# Editing a nanobody against an anti-sigma factor antagonist

The starting design is a nanobody that sits against a mostly helical face of its target, an anti-sigma factor antagonist from Bacteroidota. Every structure and binding change described here is a computer prediction, not a measurement.

Target sequence: MLRIEKTIVQKSVILQLIGEVDASNSVELDDAIQTLVQEDAKSILVDGTGLEYISSAGLGVFMSYLEEFEEKQIVLVIFGLSDKVQQVFHILGLDQLINIKETKEEALEVVYAK

Starting nanobody: QVQLVESGGGVVQPGRSLRLSCAASGFTFGRYIMGWYRQAPGKQRELVASIRSRTRRKNYADSVKGRFTISRDNSKNTMYLQMNSLKPEDTAVYYCAKLEFYPYFDLEFYWGQGTQVTVSS

The two are predicted to dock like this:
């Protein structure tokens, strides 16, 4: 079961993920991100502190935005992942392609360094 | 049909250089992130370097930063890996990869047959 909560902090949008992302609900995550892009968000932080599990379908959602965000100069940073969830990103080297930070403060530093 | 053909591998002494090439066909090369993976005997395949489709921004594994350079020529449908200061730890089969990400259907990578790189004294 997945809950997604949106918060706006100054120039950044934080999406908090609570529960599990799998093939049955990854469309909800994709819809949330697409909405932010359509609203011209330039910085998207994903709060993963409540994220218990992510499948390859959920990873595919994040990775499918890599080229669009690069071209549109949209910053995407994921923070607060458990060791178990972060290990999923490390398999196949996907953590080389997406910004992952341990804390919210580190994630905000990425956003403000731009 | 997606085809990726690696070349340029060989046996070299430590400290020497090799340049790998990957000839791509069967897809619109310029639309996809491309990467080099390697697999040493008994180990998992690891991402060595990747290059974005339009901006051509490059990413490297820490173990190869400063020694390896990835590049692409979209007009020739070819990706390259320049490998300098080679070490015995770089010995592996190197694979060219087309990185393809689908939000609902998993990750789908296409691989070449690989080219062997052996670094030995």
């Amino acid at each position: 079961m997945l809950r997604i909560e949106k918060t706006i902090v100054q120039k950044s949008v934080i999406l908090q993920l609570i529960g599990e992302v799998d093939a049955s609900n990854s469309v909800e995550l994709d819809d949330a991100i697409q909405t932010l892009v359509q609203e011209d968000a330039k910085s998207i932080l994903v709060d993963g502190t409540g994220l218990e599990y992510i499948s390859s379908a959920g990873l595919g959602v994040f990775m499918s935005y890599l080229e669009e965000f690069e071209e549109k100069q949209i910053v995407l940073v994921i923070f607060g992942l458990s060791d178990k969830v972060q290990q999923v990103f490390h398999i196949l080297g996907l953590d080389q392609l997406i910004n992952i930070k341990e804390t919210k403060e580190e994630a905000l530093e990425v956003v403000y360094a731009k | 049909q997606v085809q990726l053909v690696e070349s340029g591998g060989g046996v070299v002494q430590p400290g020497r250089s090799l340049r790998l090439s990957c000839a791509a066909s069967g897809f619109t090369f310029g639309r996809y992130i491309m990467g080099w993976y390697r697999q040493a005997p008994g180990k998992q395949r690891e991402l060595v370097a990747s290059i974005r489709s339009r901006t051509r921004r490059k990413n490297y594994a820490d173990s190869v930063k400063g020694r390896f350079t990835i590049s692409r020529d979209n007009s020739k449908n070819t990706m390259y890996l320049q490998m300098n200061s080679l070490k015995p730890e770089d010995t592996a089969v190197y694979y060219c990869a087309k990185l393809e990400f689908y939000p609902y259907f998993d990750l789908e990578f296409y691989w070449g047959q690989g080219t062997q790189v052996t670094v030995s004294s």

Numbering is sequential along each chain and follows no antibody scheme. Target residues are labelled as such, and all others are the binder's.

Of the three binding loops, CDR2 brings R52, S53, R54, T55 and R57 to an acidic patch formed by target E67, E70 and E71. In CDR1, I33 rests against target L66 and E67. CDR3 places F101 among target M63, L66 and L94, while Y104 and D106 hydrogen-bond to target D30 and S56, respectively. Framework residues Y37, L47 and A61 meet the stretch from target L92 to Q96.

Each mutant is made from, and compared with, the best design so far. Its edits carry forward only if it is predicted to bind better.

## D106V

The CDR3 mutant D106V is predicted to bind worse. Aspartate hydrogen-bonds to target S56, whereas valine has no polar group to offer and leans on target A57. That lost bond may contribute, though contacts shift elsewhere too, with I33 leaving target L66 and E67.

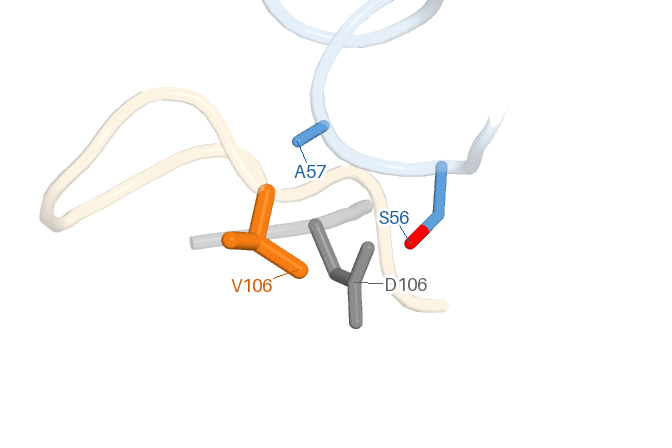
D106V beside target S56 and A57, with the old side chain gray, the new one orange and target residues blue. Here and below, any dashes link polar atoms that lie close in one sampled model; the text goes by what most predictions agree on, which may be fewer bonds.

## F105K

With F105K in CDR3, predicted binding is worse. Phenylalanine has no consistent partner here, and lysine only grazes target S56 and A57. L107 gains contacts, but R52 loses its salt bridge to target E67 and its hydrogen bonds to the target backbone, so the cost may be indirect.

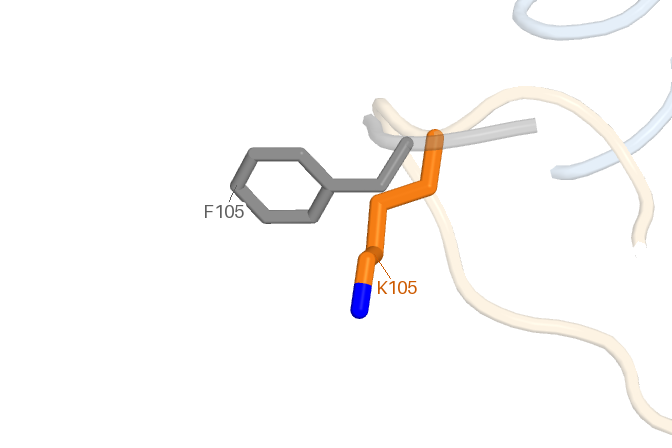
F105K, with no target residue near enough to be drawn.

## F101V and F109I

Pairing F101V with F109I in CDR3 gives a mutant expected to bind worse. The ring at 101 reaches target M63, L66 and L94, but the shorter valine meets only target G60. Position 109 trades a faint touch on target L94 for contact with target L92, apparently too little to compensate.

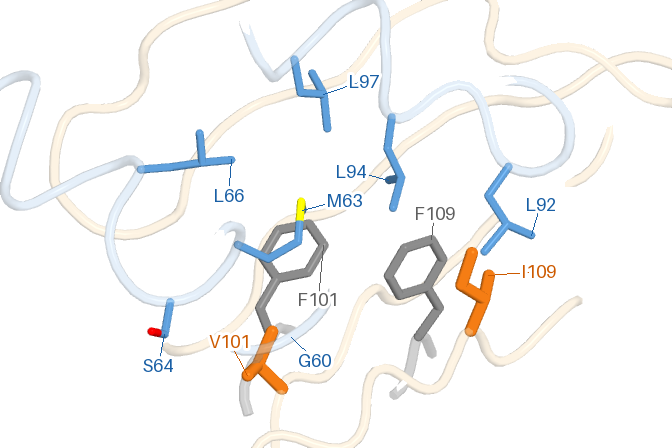
F101V and F109I with target G60, M63, L66, L92 and L94.

## R52I, R54A and T55G

The CDR2 mutant R52I, R54A and T55G is predicted to bind far worse. Originally the arginines form salt bridges across target E67, E70 and E71, and threonine hydrogen-bonds to target E70. None of the new side chains can do either, a likely cause. The mutant cannot be placed reliably, so its contacts are unknown.

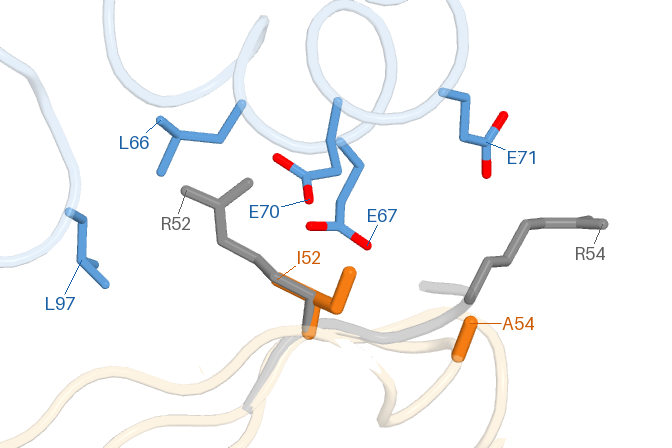
R52I and R54A laid onto the earlier design's pose, near target E67, E70 and E71.

## S50N

S50N alone, in CDR2, makes predicted binding far worse. Serine only brushes target L97, and the mutant has no dependable placement, so contacts do not explain the result. There may be too little room for a larger polar side chain.

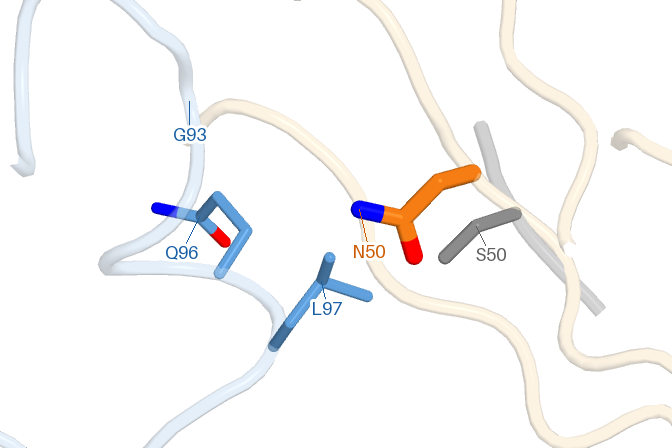
S50N with target G93, Q96 and L97.

## I33A, P103N and D106F

Combining I33A, P103N and D106F is also predicted to make binding far worse. The edits trim a side chain touching target L66 and E67, remove a rigid proline lying against target V61 and S64, and give up the hydrogen bond to target S56. No trustworthy complex emerges, and the effects cannot be separated.

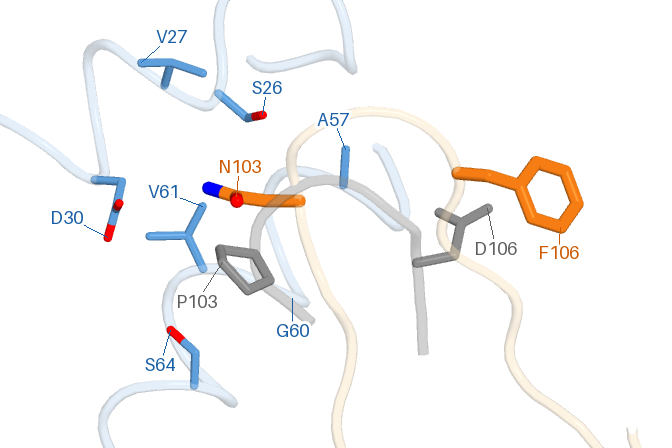
P103N and D106F near target D30, A57, V61 and S64.

## S53G, R54I and K58I

A CDR2 carrying S53G, R54I and K58I gives far worse modelled binding. Beforehand, S53 hydrogen-bonds to target E67, R54 pairs with target E71, and K58 has no lasting partner. The new arrangement is uncertain, but removing positive charge from a loop facing glutamates is a plausible cost.

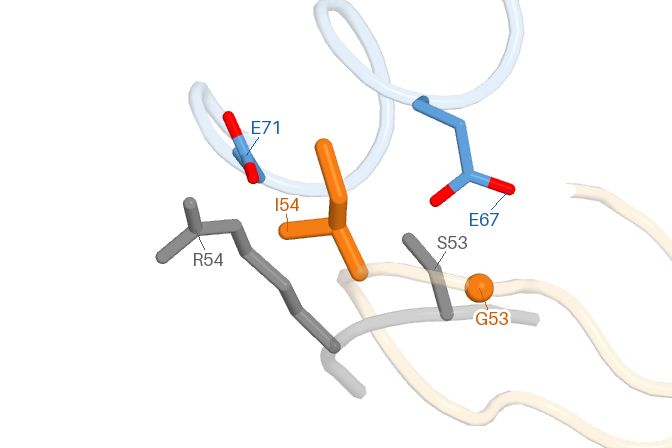
R54I and S53G with target E67 and E71.

## R54Y and F101V

Together, R54Y and F101V leave the nanobody predicted to bind far worse. Tyrosine loses arginine's salt bridge to target E71 and merely skims target E67, while valine exchanges the ring's hydrophobic partners for target G60. Weakening CDR2 and CDR3 contacts at once may explain the size of the drop.

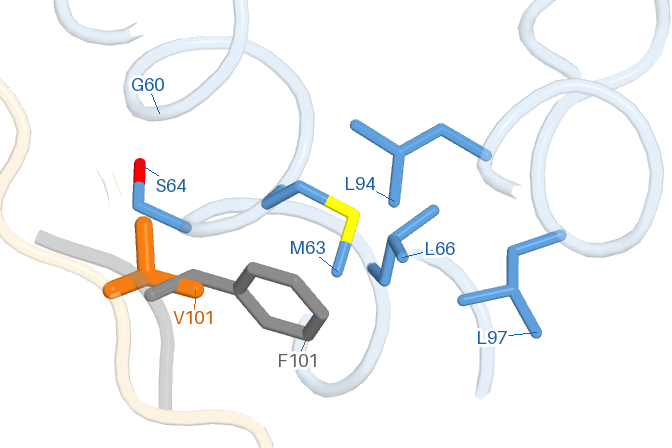
F101V with target G60, M63, L66 and L94.

## T55I, L99I and Y104H

The mutant T55I, L99I and Y104H is expected to bind worse. I55 lies against target E67 and E70 but lacks threonine's hydrogen bond, and position 99 loses a light touch on target L97. H104 keeps a hydrogen bond to target D30 and adds one to target S26. A nonpolar residue among glutamates is a reasonable suspect, though it is not tested alone.

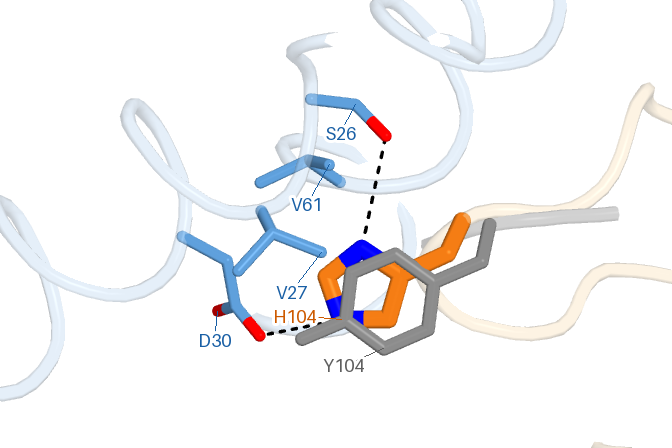
Y104H with target S26, V27, D30 and V61.

## D106V and F109I

When D106V comes with F109I, predicted binding is far worse. The hydrogen bond from D106 to target S56 goes, as does a ring that just reaches target L94, and the binder finds no clear position. The drop exceeds that of D106V alone, suggesting that F109I adds a cost in this setting.

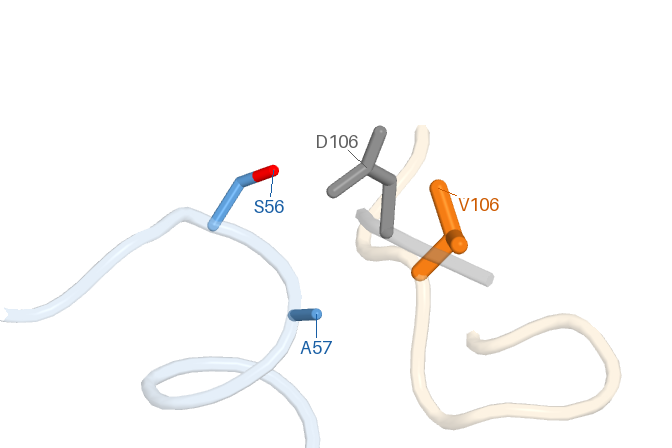
D106V next to target S56 and A57.

## F101V

By itself, F101V yields a mutant predicted to bind worse. Valine retains target M63 and picks up target G60, but no longer reaches target L66 or L94. I33 also loses its contacts, and R52 its salt bridge to target E67. The large ring seems to support the starting arrangement.

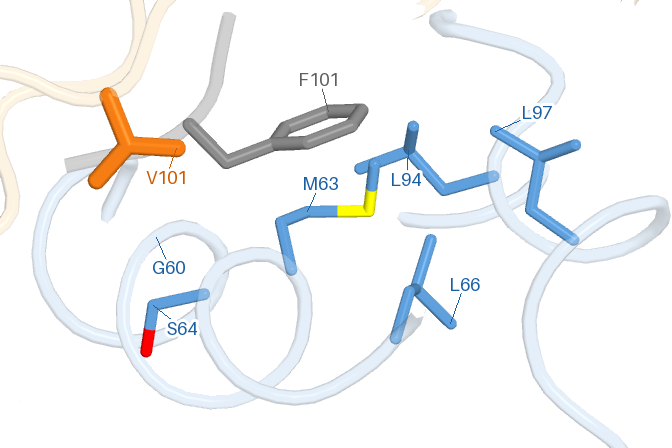
F101V among target G60, M63, S64, L66, L94 and L97.

## S50N, Y104L and L107H

Modelled binding is far worse with S50N, Y104L and L107H. Leucine cannot reproduce tyrosine's hydrogen bond to target D30, and histidine puts a polar ring where L107 meets target L94. The new contacts are unresolved. Since S50N alone causes a large drop, this says little about the other edits.

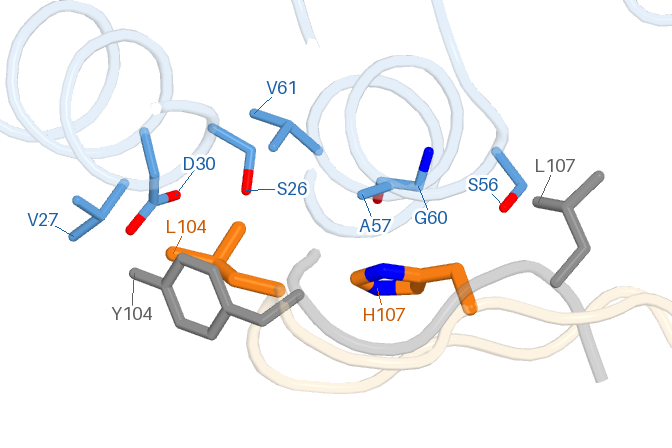
Y104L and L107H near target S26, V27, D30 and S56.

## R52A, Y102L and D106T

The combination R52A, Y102L and D106T is predicted to bind far worse. Alanine removes the salt bridges to target E67 and E70, along with hydrogen bonds to the target backbone. Y102 starts with only a glancing contact at target G60, and D106 with its bond to target S56. Losing R52 looks costly, but there is no reliable structure to check.

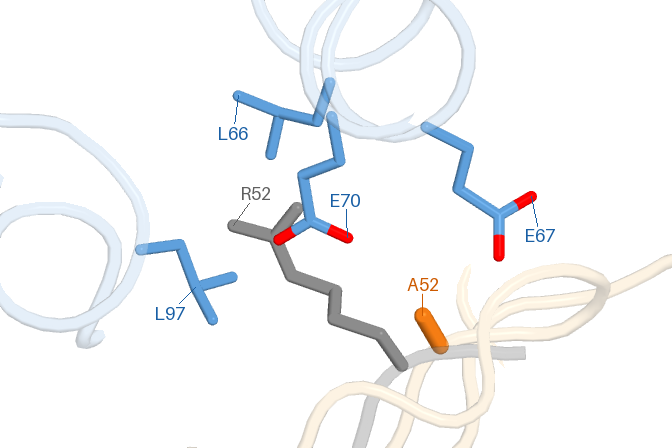
R52A with target L66, E67, E70 and L97.

## R57K, F101V and F105K

The mutant R57K, F101V and F105K is predicted to bind better, and replaces the starting design as the best so far. K57 stays against target E70 without arginine's salt bridge. V101 sits on target M63 and S64, leaving target L66 and L94, while K105 lightly touches target S56, A57 and G60. In CDR2, R54 gains a backbone hydrogen bond to target E67.

F101V and F105K each lower predicted binding alone, so the edits may work jointly by reseating the loops. R57K is never tested separately, and no single edit can take the credit.

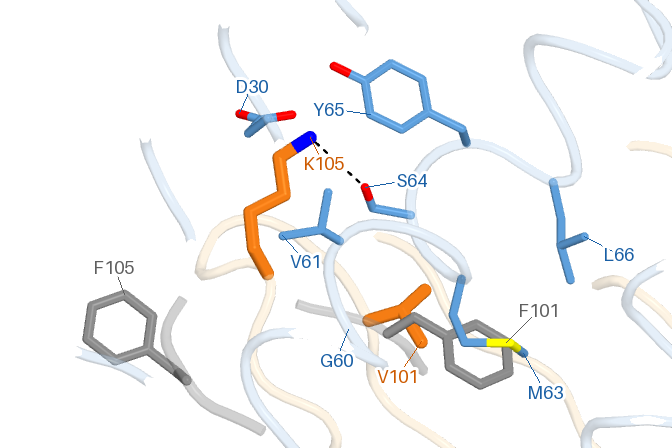
F101V and F105K with target D30, G60, V61, M63 and S64.

## F109I

Added to this new design, F109I makes predicted binding better and is kept. Phenylalanine now rests on target L92, which isoleucine scarcely reaches. The gains lie elsewhere in CDR3: K105 meets target D30, D106 meets target A57, and L107 trades target M63 for target L94. The smaller residue may let this version of the loop settle, a benefit not evident in the earlier combinations.

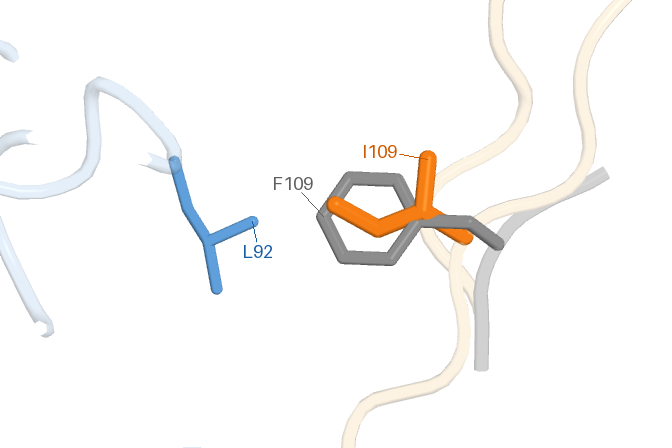
F109I beside target L92.

## R52I, R54A and T55G on the updated design

Repeating R52I, R54A and T55G again gives far worse predicted binding. Here R52 pairs with target E70, R54 pairs with target E71, and T55 hydrogen-bonds to target E67 and E70. Without these residues no convincing complex forms in the model, suggesting that the revised CDR3 cannot make up for them.

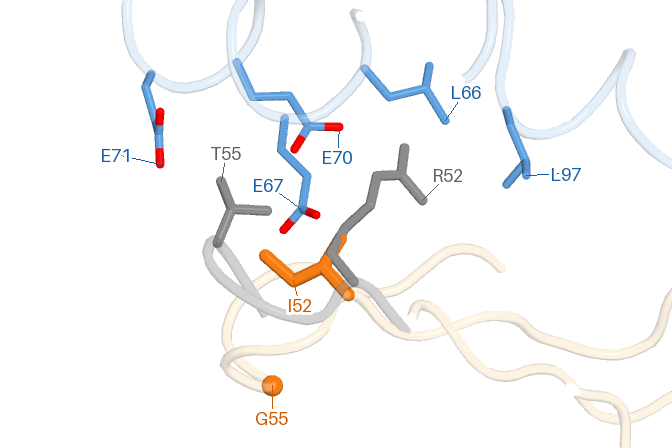
R52I and T55G laid onto the earlier design's pose, with target E67, E70 and E71.

## S53G and D106V

With S53G and D106V, the nanobody is predicted to bind better, and both edits carry forward. Glycine gives up serine's hydrogen bonds to target E67. Valine stays against target S56 and A57 but drops aspartate's hydrogen bonds to them.

Lost bonds do not explain a gain. Glycine might ease the CDR2 turn, or valine might be cheaper to bury than a charge in the revised CDR3. Both edits appear in earlier, poorer mutants, so any benefit seems to depend on context.

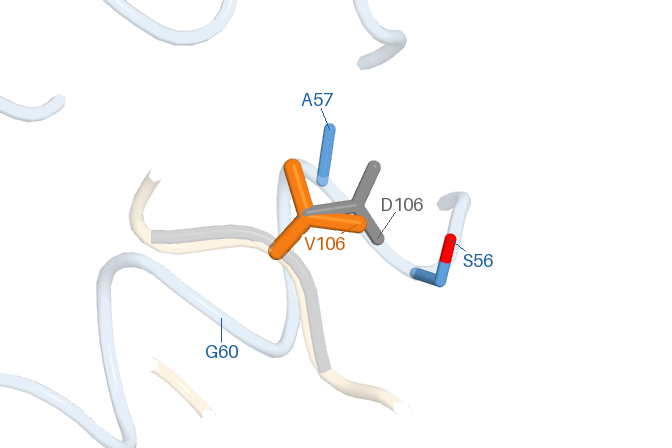
D106V with target S56, A57 and G60.

## S50G, R52V and K105R

Introducing S50G, R52V and K105R makes computed binding far worse. S50 has only slight contact with target L97, but R52 forms a salt bridge to target E70. By now K105 has one to target D30, plus a backbone hydrogen bond to target V61. Arginine preserves the charge at 105 while valine erases it at 52, making R52V a likely contributor, though the mutant's placement is uncertain.

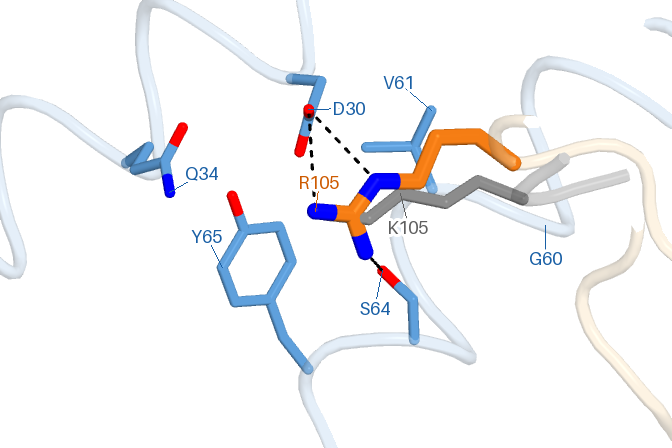
K105R near target D30, Q34, V61 and S64.

## T55Y and V106S

The pair T55Y and V106S is predicted to bind far worse. Tyrosine keeps contact with target E71 but loses threonine's hydrogen bonds to target E67 and E70. R52 and R54 lose packing there too, as if the bulky ring displaces the loop. S106 hydrogen-bonds to target S56 but gives up valine's close fit against target S56 and A57.

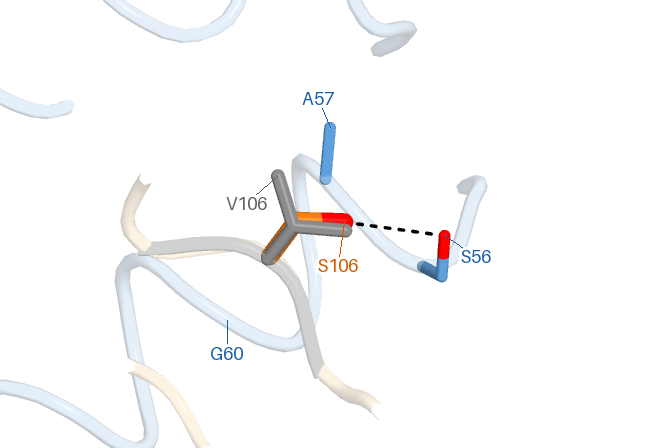
V106S with target S56, A57 and G60.

## The resulting design

The best design overall carries S53G, R57K, F101V, F105K, D106V and F109I. It is predicted to bind far better than the start, with a confidently modelled interface.

Final nanobody: QVQLVESGGGVVQPGRSLRLSCAASGFTFGRYIMGWYRQAPGKQRELVASIRGRTRKKNYADSVKGRFTISRDNSKNTMYLQMNSLKPEDTAVYYCAKLEVYPYKVLEIYWGQGTQVTVSS

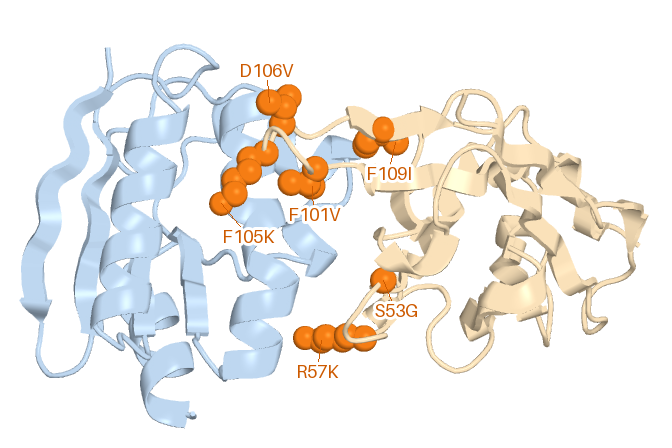
The whole final complex, with the target pale blue, the binder pale orange and side chains that differ from the start as orange spheres.

## What this target wants from a binder

The predictions favor positive charge and compact hydrogen-bonding groups facing target E67, E70 and E71: arginines at binder positions 52 and 54, threonine at 55, and lysine alongside at 57. Every mutant replacing R52, R54 or T55 fares worse, although each carries other edits too. Nonpolar or aromatic replacements there are best avoided, as is asparagine in place of the small S50.

In CDR3, the favored combination uses modest aliphatic side chains: V101 against target G60, M63 and S64, V106 against target S56 and A57, and L107 against target L59 and L94, with I109 at the margin. K105 supplies a positive partner for target D30, and Y102 hydrogen-bonds to the backbone of target S64. The unedited Y37, L47, N59 and A61 hold the region around target L92 and Q96 through hydrogen bonds involving backbone atoms.

These CDR3 preferences hold as a set. F101V, F105K and D106V each weaken predicted binding in the starting design, yet all belong to the best one, so the predictions favor judging a loop's residues together.